The target is thioredoxin from Actinomycetes.

Target sequence: MALKNVTDDSFDQDVLQSDKPVLVDFWAAWCGPCRQLAPSLEAIAAEHGDAIEIVKLNIDENPDTAAKYGVMSIPTMNVYKGGEVVQTIVGAKPKAALERELADHLG

Starting binder sequence: DEEEEEEEAQQIFFNFYKAIVRLLRKKGDKEIRKKVVKKLIKSMKRFLRDGGLDDEEGIEDFEEGMEKLFKKLLDN

In silico complex, binder last:
Amino acid sequence: MALKNVTDDSFDQDVLQSDKPVLVDFWAAWCGPCRQLAPSLEAIAAEHGDAIEIVKLNIDENPDTAAKYGVMSIPTMNVYKGGEVVQTIVGAKPKAALERELADHLG
Amino acid sequence: DEEEEEEEAQQIFFNFYKAIVRLLRKKGDKEIRKKVVKKLIKSMKRFLRDGGLDDEEGIEDFEEGMEKLFKKLLDN
Repeated sequence: MALKNVTDDSFDQDVLQSDKPVLVDFWAAWCGPCRQLAPSLEAIAAEHGDAIEIVKLNIDENPDTAAKYGVMSIPTMNVYKGGEVVQTIVGAKPKAALERELADHLG
Repeated sequence: DEEEEEEEAQQIFFNFYKAIVRLLRKKGDKEIRKKVVKKLIKSMKRFLRDGGLDDEEGIEDFEEGMEKLFKKLLDN
């Protein structure tokens, strides 16, 4: 199941205004590790969607948000809660490692 | 080794992405900025090739991504 795409225009509504934690995956088509990360995020979304929302943002189509949050490499995952970044995970990681890092949000 | 090479190539792509975004956001002649971007992409391809990191599929994806950036940053 494909993850929802958010955009520079929708980011406030889809991410900052959300009433649950939102993980944003910053990616681009030219990023090999980003493609390797996607299946892990899809599995987590399927298993934990009630606790955390997982979305992705393409930095080629949406350069303003990547710049605003100081993304220094991809993949980078920011977890937003109450409109603020509460966690940043840099680099592709296996599903189990991601679940350990996200444990506080998975509930 | 293969993971390190992929990460190294990806960082090169990202560094050129950042340079291109900065260039496209500057004031000045749009046609000159487009020409400099094309030169940056050529430099990126040589850099990857010389480093043994040549990735034809990734380069095609990068070029398509830069077209999206052009639309986003130059047309608006």

All structures and binding effects described here are computed predictions, not experimental measurements.

## Variant 1: binder positions 14 and 68

This variant has glycine in place of Phe14 and tyrosine in place of Lys68. In the parent, the starting binder, Phe14 lies against target Trp30, Ile59 and Val71 through Ile74, while Lys68 forms a salt bridge with target Glu61.

The pair probably impairs binding severely, as no reliable complex is predicted. Glycine would leave a largely hydrophobic patch uncovered, and tyrosine lacks the charge for the bridge, so either could be responsible.

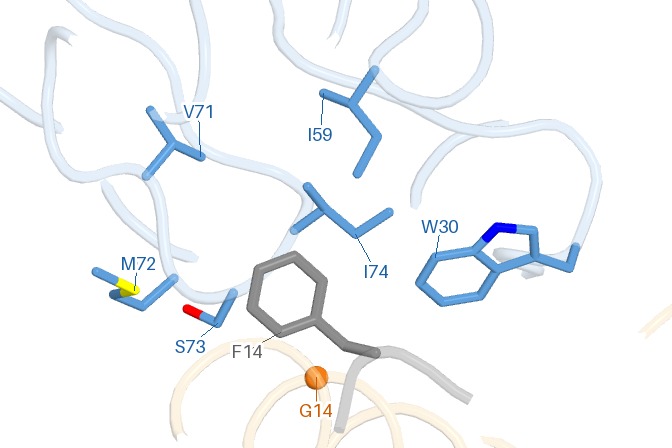
Glycine in place of Phe14 by target Trp30, Ile59 and Val71 through Ile74, with the old side chain gray, the new residue orange and the target blue. Only one of the repeated predictions is pictured each time, with dashes for its possible hydrogen bonds; the text follows the consensus of the predictions, so the two can differ.

## Variant 2: binder positions 65 and 72

Tyrosine is introduced in place of Gly65, which grazes target Asp60, and glutamate in place of Lys72, which rests on target Pro63.

According to the structural model, these mutations greatly decrease binding, and the binder's placement becomes uncertain. There may be no room for a ring at position 65, and glutamate adds negative charge near an already acidic part of the target.

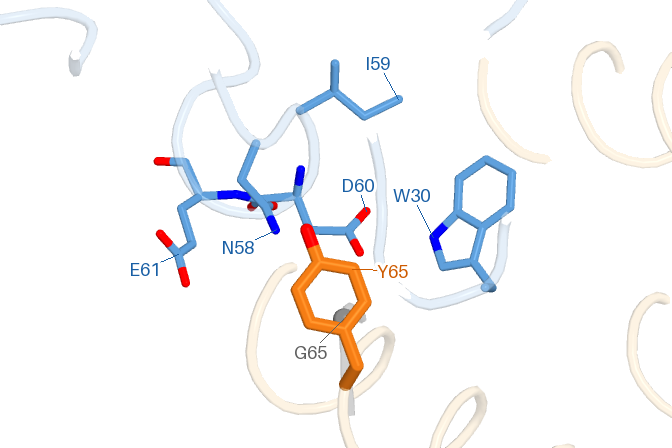
Tyrosine in place of Gly65, overlaid on the parent's pose near target Trp30, Ile59 and Asp60.

## Variant 3: binder positions 6 and 73

The mutations are histidine in place of Glu6 and glutamate in place of Leu73. Glu6 touches target Pro33 and hydrogen-bonds to target Gln36; Leu73 contacts target Pro63.

Checked in silico, the pair looks like a major downgrade, with no dependable binding geometry. Histidine may not reproduce the hydrogen bond, and a carboxylate is a poor substitute for leucine against a nonpolar proline ring.

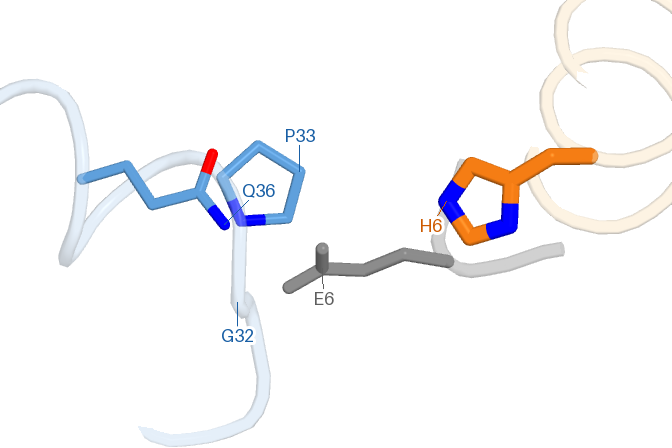
Histidine in place of Glu6, overlaid on the parent's pose beside target Gly32, Pro33 and Gln36.

## Variant 4: binder positions 10 and 62

Here arginine stands in place of Gln10, which sits against Cys31 and Pro33 of the target's active-site motif. Leucine stands in place of Phe62, a neighbor of target Trp30.

The binder with these mutations is predicted to underperform the parent by a wide margin and finds no convincing pose. Arginine may be too long for its site, while leucine offers the tryptophan less surface than phenylalanine does.

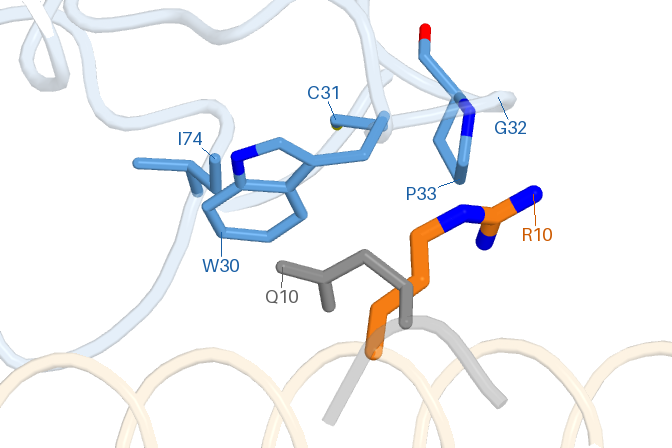
Arginine in place of Gln10, overlaid on the parent's pose near target Cys31, Pro33 and Ile74.

## Variant 5: binder positions 6, 10 and 25

This variant carries aspartate in place of Glu6, tyrosine in place of Gln10 and lysine in place of Arg25. The original residues respectively hydrogen-bond to target Gln36, contact target Cys31 and Pro33, and pair with target Asp64.

The combination seems to hurt predicted binding badly, leaving the complex poorly defined. Both charges are conserved, but the shorter side chains may miss their partners. Tyrosine could also crowd the target near Cys31.

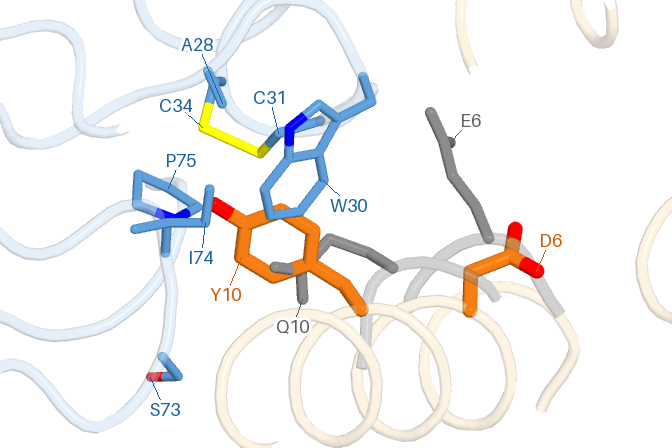
Tyrosine in place of Gln10 and aspartate in place of Glu6, overlaid on the parent's pose near target Trp30, Cys31 and Ile74.

## Variant 6: binder positions 11 and 73

Consider methionine in place of Gln11, which only brushes target Met72 and Ser73, together with alanine in place of Leu73, which meets target Pro63.

This pair tends to worsen modelled binding sharply, and no trustworthy pose emerges. Alanine probably cannot reach the proline, although an effect of the methionine cannot be excluded.

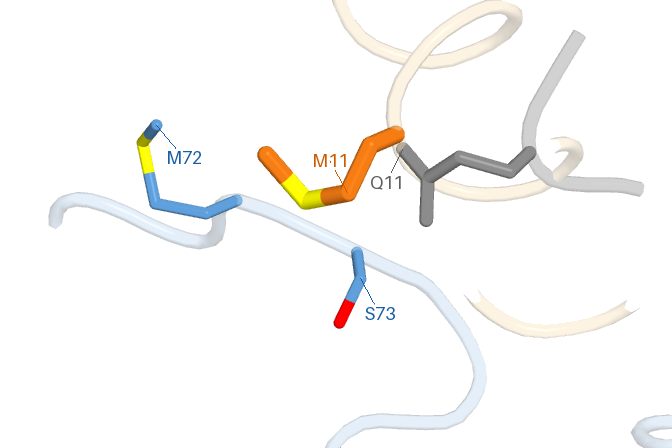
Methionine in place of Gln11, beside target Met72 and Ser73.

## Variant 7: binder positions 8, 19 and 50

The binder receives arginine in place of Glu8, leucine in place of Ala19 and glutamate in place of Asp50. None of the original residues touches the target consistently.

These mutations probably make little difference to predicted binding, and they are not retained. The new side chains also stay clear of the target, which may explain the tolerance. Binder Glu6 loses its contact with target Pro33 at no evident cost.

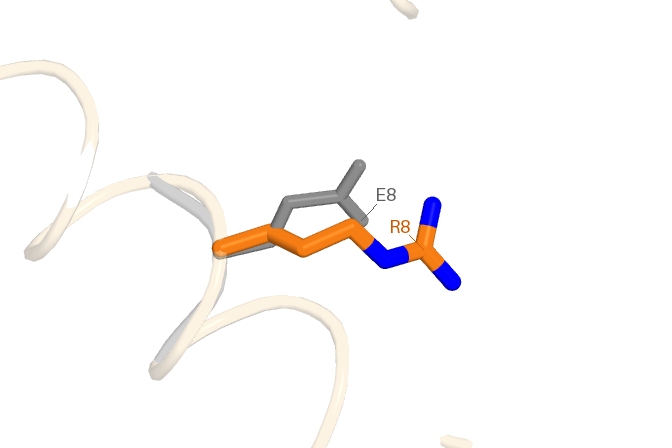
Arginine in place of Glu8, with no target residue close enough to be drawn.

## Variant 8: binder positions 17, 25 and 61

This variant combines serine in place of Tyr17, histidine in place of Arg25 and lysine in place of Asp61. Tyr17 covers target Trp30 and Ile59 and hydrogen-bonds to the latter's backbone. Arg25 pairs with target Asp64, and binder Asp61 lies against target Ala29 and Trp30.

According to the structural model, binding decreases steeply and the pose is unresolved. Serine has neither tyrosine's ring nor its reach, but the weaker charge at position 25 and reversed charge at 61 may matter too.

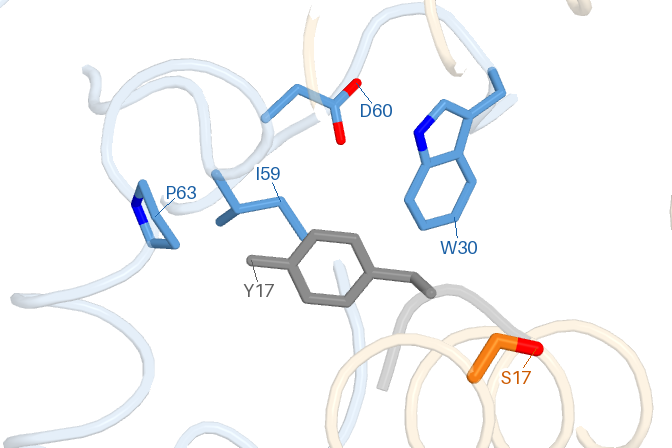
Serine in place of Tyr17, overlaid on the parent's pose near target Trp30 and Ile59.

## Variant 9: binder positions 13 and 68

Isoleucine appears in place of Phe13, which contacts target Trp30, and asparagine in place of Lys68, the salt-bridge partner of target Glu61.

In silico, the pair looks like a downgrade. Both new residues touch the same partners, but the salt bridge disappears and binder Phe62 loses contact with target Trp30. These losses apparently outweigh new hydrogen bonds from binder Gln11 to the target's Met72 backbone and between the backbones of binder Leu69 and target Asp60.

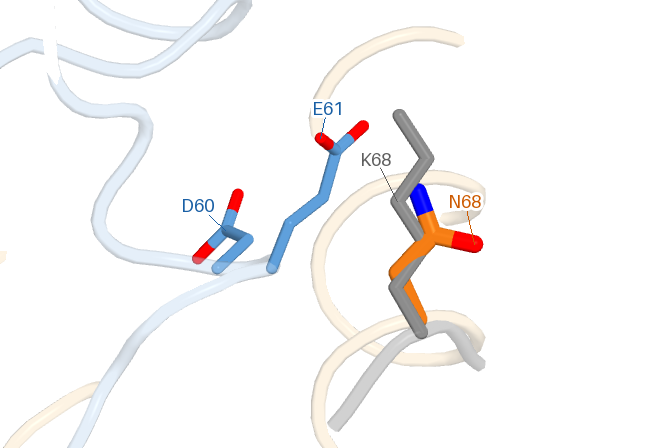
Asparagine in place of Lys68, beside target Asp60 and Glu61.

## Variant 10: binder positions 11, 62 and 69

The mutations are proline in place of Gln11, leucine in place of Phe62 and lysine in place of Leu69. Gln11 skims target Met72 and Ser73, Phe62 meets target Trp30, and Leu69 nestles against target Asp60 and Pro63.

The resulting binder falls far short of the parent in predicted binding and has no settled pose. Proline may distort the first helix, while the other mutations could weaken nonpolar packing. Both variants containing Leu62 fare poorly, but neither isolates it.

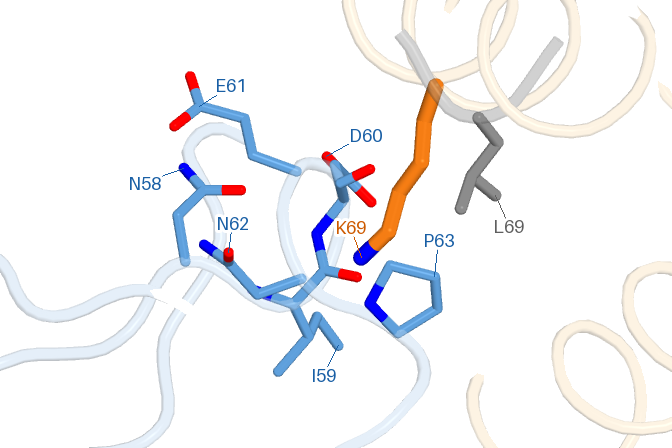
Lysine in place of Leu69, overlaid on the parent's pose near target Asp60 and Pro63.

## Variant 11: binder positions 25, 68 and 73

This variant has alanine in place of Arg25, isoleucine in place of Lys68 and aspartate in place of Leu73. The original residues engage target Asp64, Glu61 and Pro63, respectively.

The set seems very harmful to modelled binding, and no credible complex forms. Removing both basic partners while adding an acid likely spoils the charge match with this acidic stretch of the target.

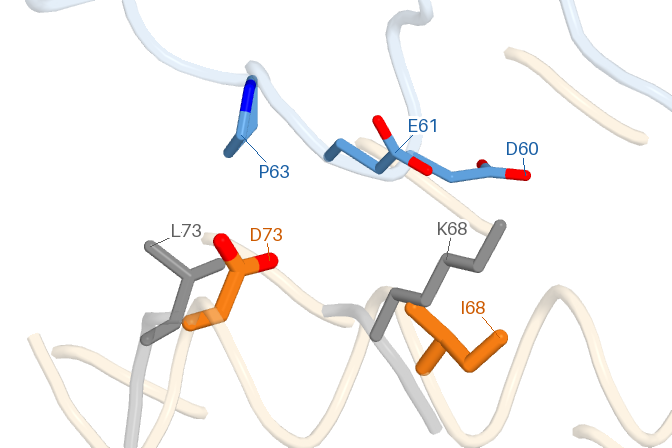
Isoleucine in place of Lys68 and aspartate in place of Leu73, overlaid on the parent's pose near target Asp60, Glu61 and Pro63.

## Variant 12: binder positions 13, 14 and 25

Consider tryptophan in place of Phe13, methionine in place of Phe14 and phenylalanine in place of Arg25. Both original phenylalanines touch target Trp30, with Phe14 extending to target Ile59 and Val71 through Ile74. Arg25 pairs with target Asp64.

Together these tend to worsen predicted binding greatly, leaving the docking uncertain. Hydrophobicity alone may not suffice around target Trp30 if the shapes differ, though the loss of the arginine could also explain the result.

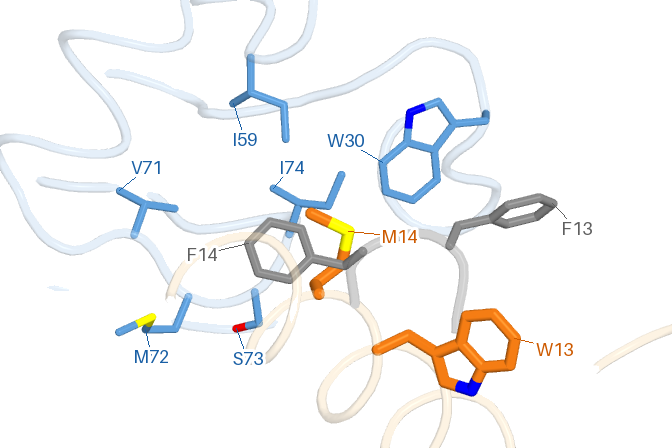
Methionine in place of Phe14 and tryptophan in place of Phe13, near target Trp30, Ile59 and Met72.

## Variant 13: binder positions 6, 25 and 69

The binder takes threonine in place of Glu6, tyrosine in place of Arg25 and histidine in place of Leu69. The parent residues contact target Pro33 and Gln36, target Asp64, and target Asp60 and Pro63, respectively.

These mutations probably impair binding heavily, since the prediction yields no reliable pose. Threonine may be too short for the hydrogen bond, tyrosine cannot form the salt bridge, and histidine makes a hydrophobic contact more polar.

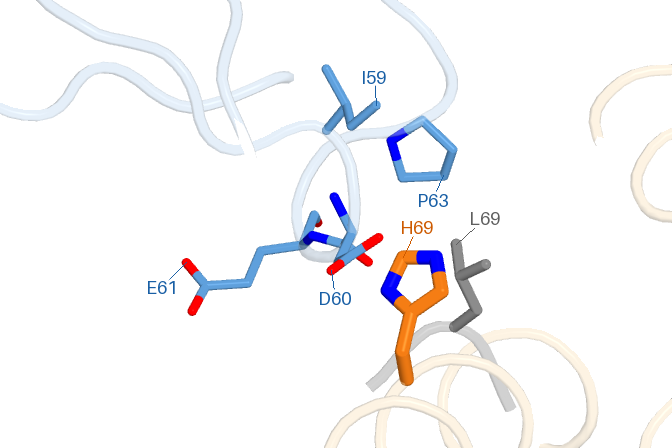
Histidine in place of Leu69, overlaid on the parent's pose near target Asp60 and Pro63.

## Variant 14: binder positions 10 and 20

This variant has asparagine in place of Gln10, which rests against target Cys31 and Pro33, and valine in place of Ile20, which has no persistent target contact.

According to the structural model, the pair increases binding, and this variant becomes the parent. Asn10 keeps both contacts and adds a hydrogen bond to the backbone of target Ile74. The shorter amide may fit the site better, although Val20, still without target contact, could contribute indirectly.

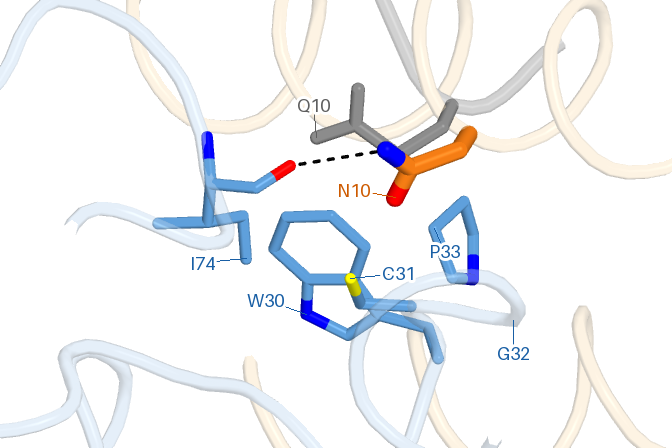
Asparagine in place of Gln10, near target Cys31, Pro33 and Ile74.

## Variant 15: binder positions 13 and 47

Leucine is introduced in place of Phe13, next to target Trp30, and arginine in place of Phe47, a second-helix residue outside the interface.

Checked computationally, the pair looks like a downgrade. Leu13 still touches target Trp30, but binder Phe62 no longer does. Added contacts of binder Phe14 with target Val71 and binder Lys68 with target Asp60 apparently do not compensate. Arg47 makes no steady target contact, but might disturb the binder's own packing.

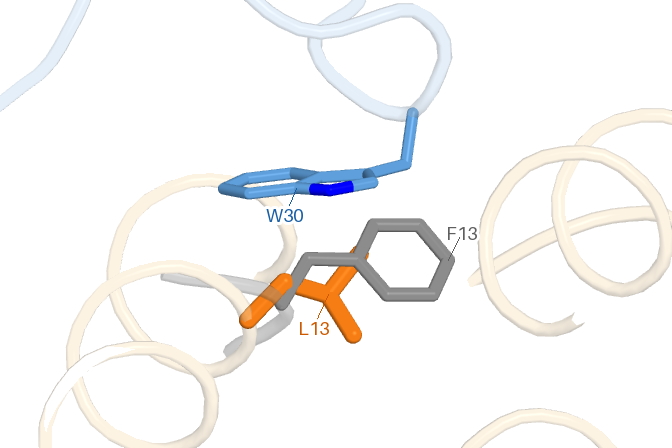
Leucine in place of Phe13, beside target Trp30.

## Variant 16: binder positions 7, 25 and 72

The mutations are aspartate in place of Glu7, leucine in place of Arg25 and arginine in place of Lys72. In this parent, Glu7 grazes target Pro33, and Arg25 engages target Asp64 and the backbone of target Pro63. Lys72 touches that proline and pairs with target Asp8.

This binder is predicted to underperform the parent substantially. Asp7 and Leu25 both lose contact with the target, while Arg72 keeps the lysine's interactions and adds a salt bridge to target Asp64. The loss of Arg25 is the likeliest cause, suggesting that a bridge from position 72 cannot replace it.

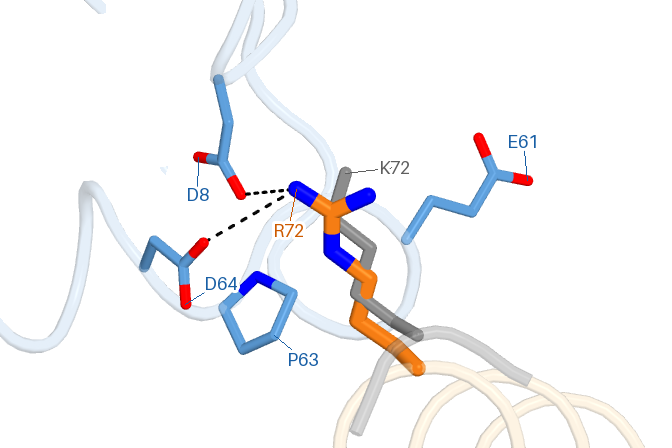
Arginine in place of Lys72, near target Asp8, Pro63 and Asp64.

## Variant 17: binder positions 10, 58 and 74

This variant has alanine in place of Asn10, alanine in place of Gly58 and threonine in place of Leu74. Asn10 contacts target Cys31 and Pro33 and hydrogen-bonds to the backbone of target Ile74. Gly58 brushes target Trp30, and binder Leu74 has no stable target contact.

The combination seems to help predicted binding and becomes the new parent. Ala10 keeps the packing without the hydrogen bond, suggesting that small size matters more than polarity here. Ala58 still only brushes the tryptophan but may stabilize its helix, and Thr74 stays off the target. Binder Phe14 gains contact with target Val71, while binder Glu6 and Lys72 lose contacts with target Gly32 and Asp8, respectively. No single mutation can be credited.

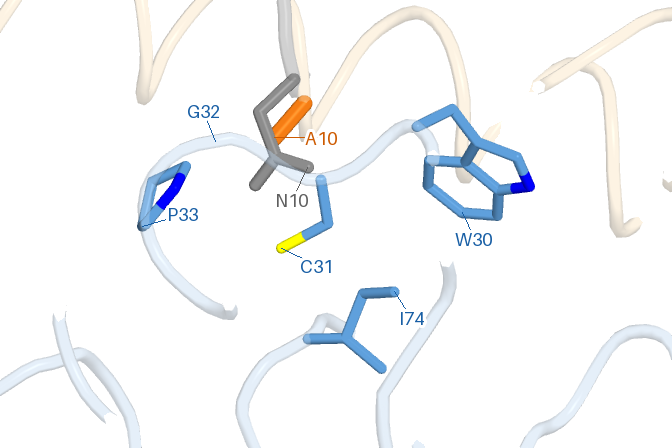
Alanine in place of Asn10, near target Cys31, Pro33 and Ile74.

## Variant 18: binder positions 13 and 61

Consider leucine in place of Phe13, which contacts target Trp30, with glutamate in place of Asp61, which contacts target Ala29 and Trp30.

The pair tends to leave modelled binding about the same and is not adopted. Both new residues preserve the old contacts. Leucine thus appears tolerable at position 13, pointing to Arg47 as the problem in variant 15, although the parents differ.

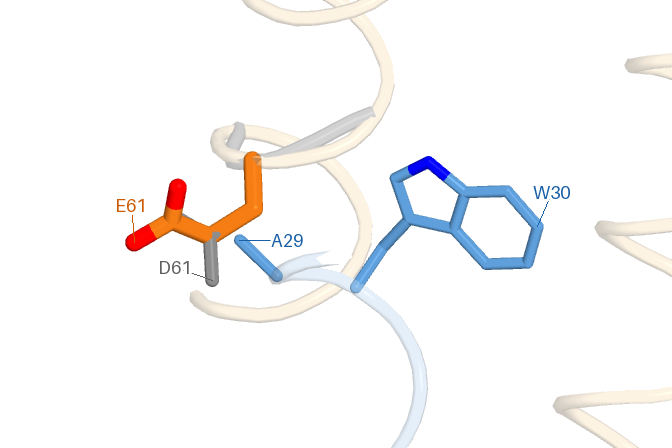
Glutamate in place of Asp61, beside target Ala29 and Trp30.

## Final design and target preferences

Variant 17 is the best design, with a confidently modelled interface and predicted binding far better than the starting binder's. It carries Ala10, Val20, Ala58 and Thr74.

Final binder sequence: DEEEEEEEAAQIFFNFYKAVVRLLRKKGDKEIRKKVVKKLIKSMKRFLRDGGLDDEEAIEDFEEGMEKLFKKLTDN

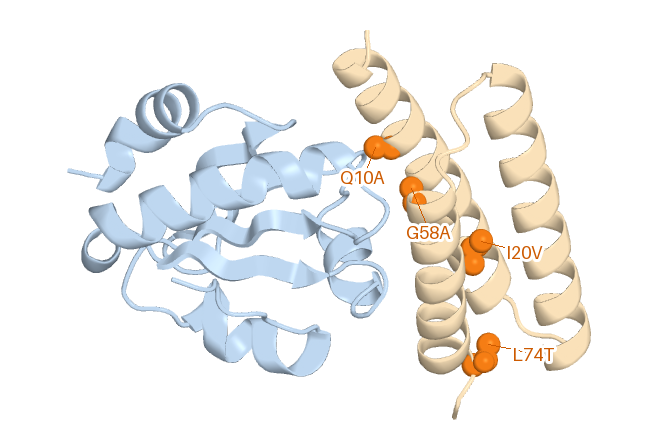
The final complex, with the target pale blue, the binder pale orange and side chains that differ from the start as orange spheres.

The predictions favor a hydrophobic cluster around target Trp30, with the caveat that every variant combines mutations. Binder Phe14 extends this cluster to target Ile59 and Val71 through Ile74, Tyr17 adds a backbone hydrogen bond, and Phe62 supplies another ring. Position 13 appears to accept phenylalanine or leucine, and position 61 either acidic residue. Against target Cys31 and Pro33, binder position 10 does best with a small side chain, while nearby Glu6 reaches target Gln36.

Along the target's acidic stretch, the predictions favor binder Arg25 opposite Asp64 and binder Lys68 opposite Glu61, with binder Leu69, Lys72 and Leu73 surrounding target Pro63. They argue against bulky residues at binder positions 10 and 65, acids at 72 or 73, proline within the first helix, and the loss of Phe14, Tyr17 or either basic partner.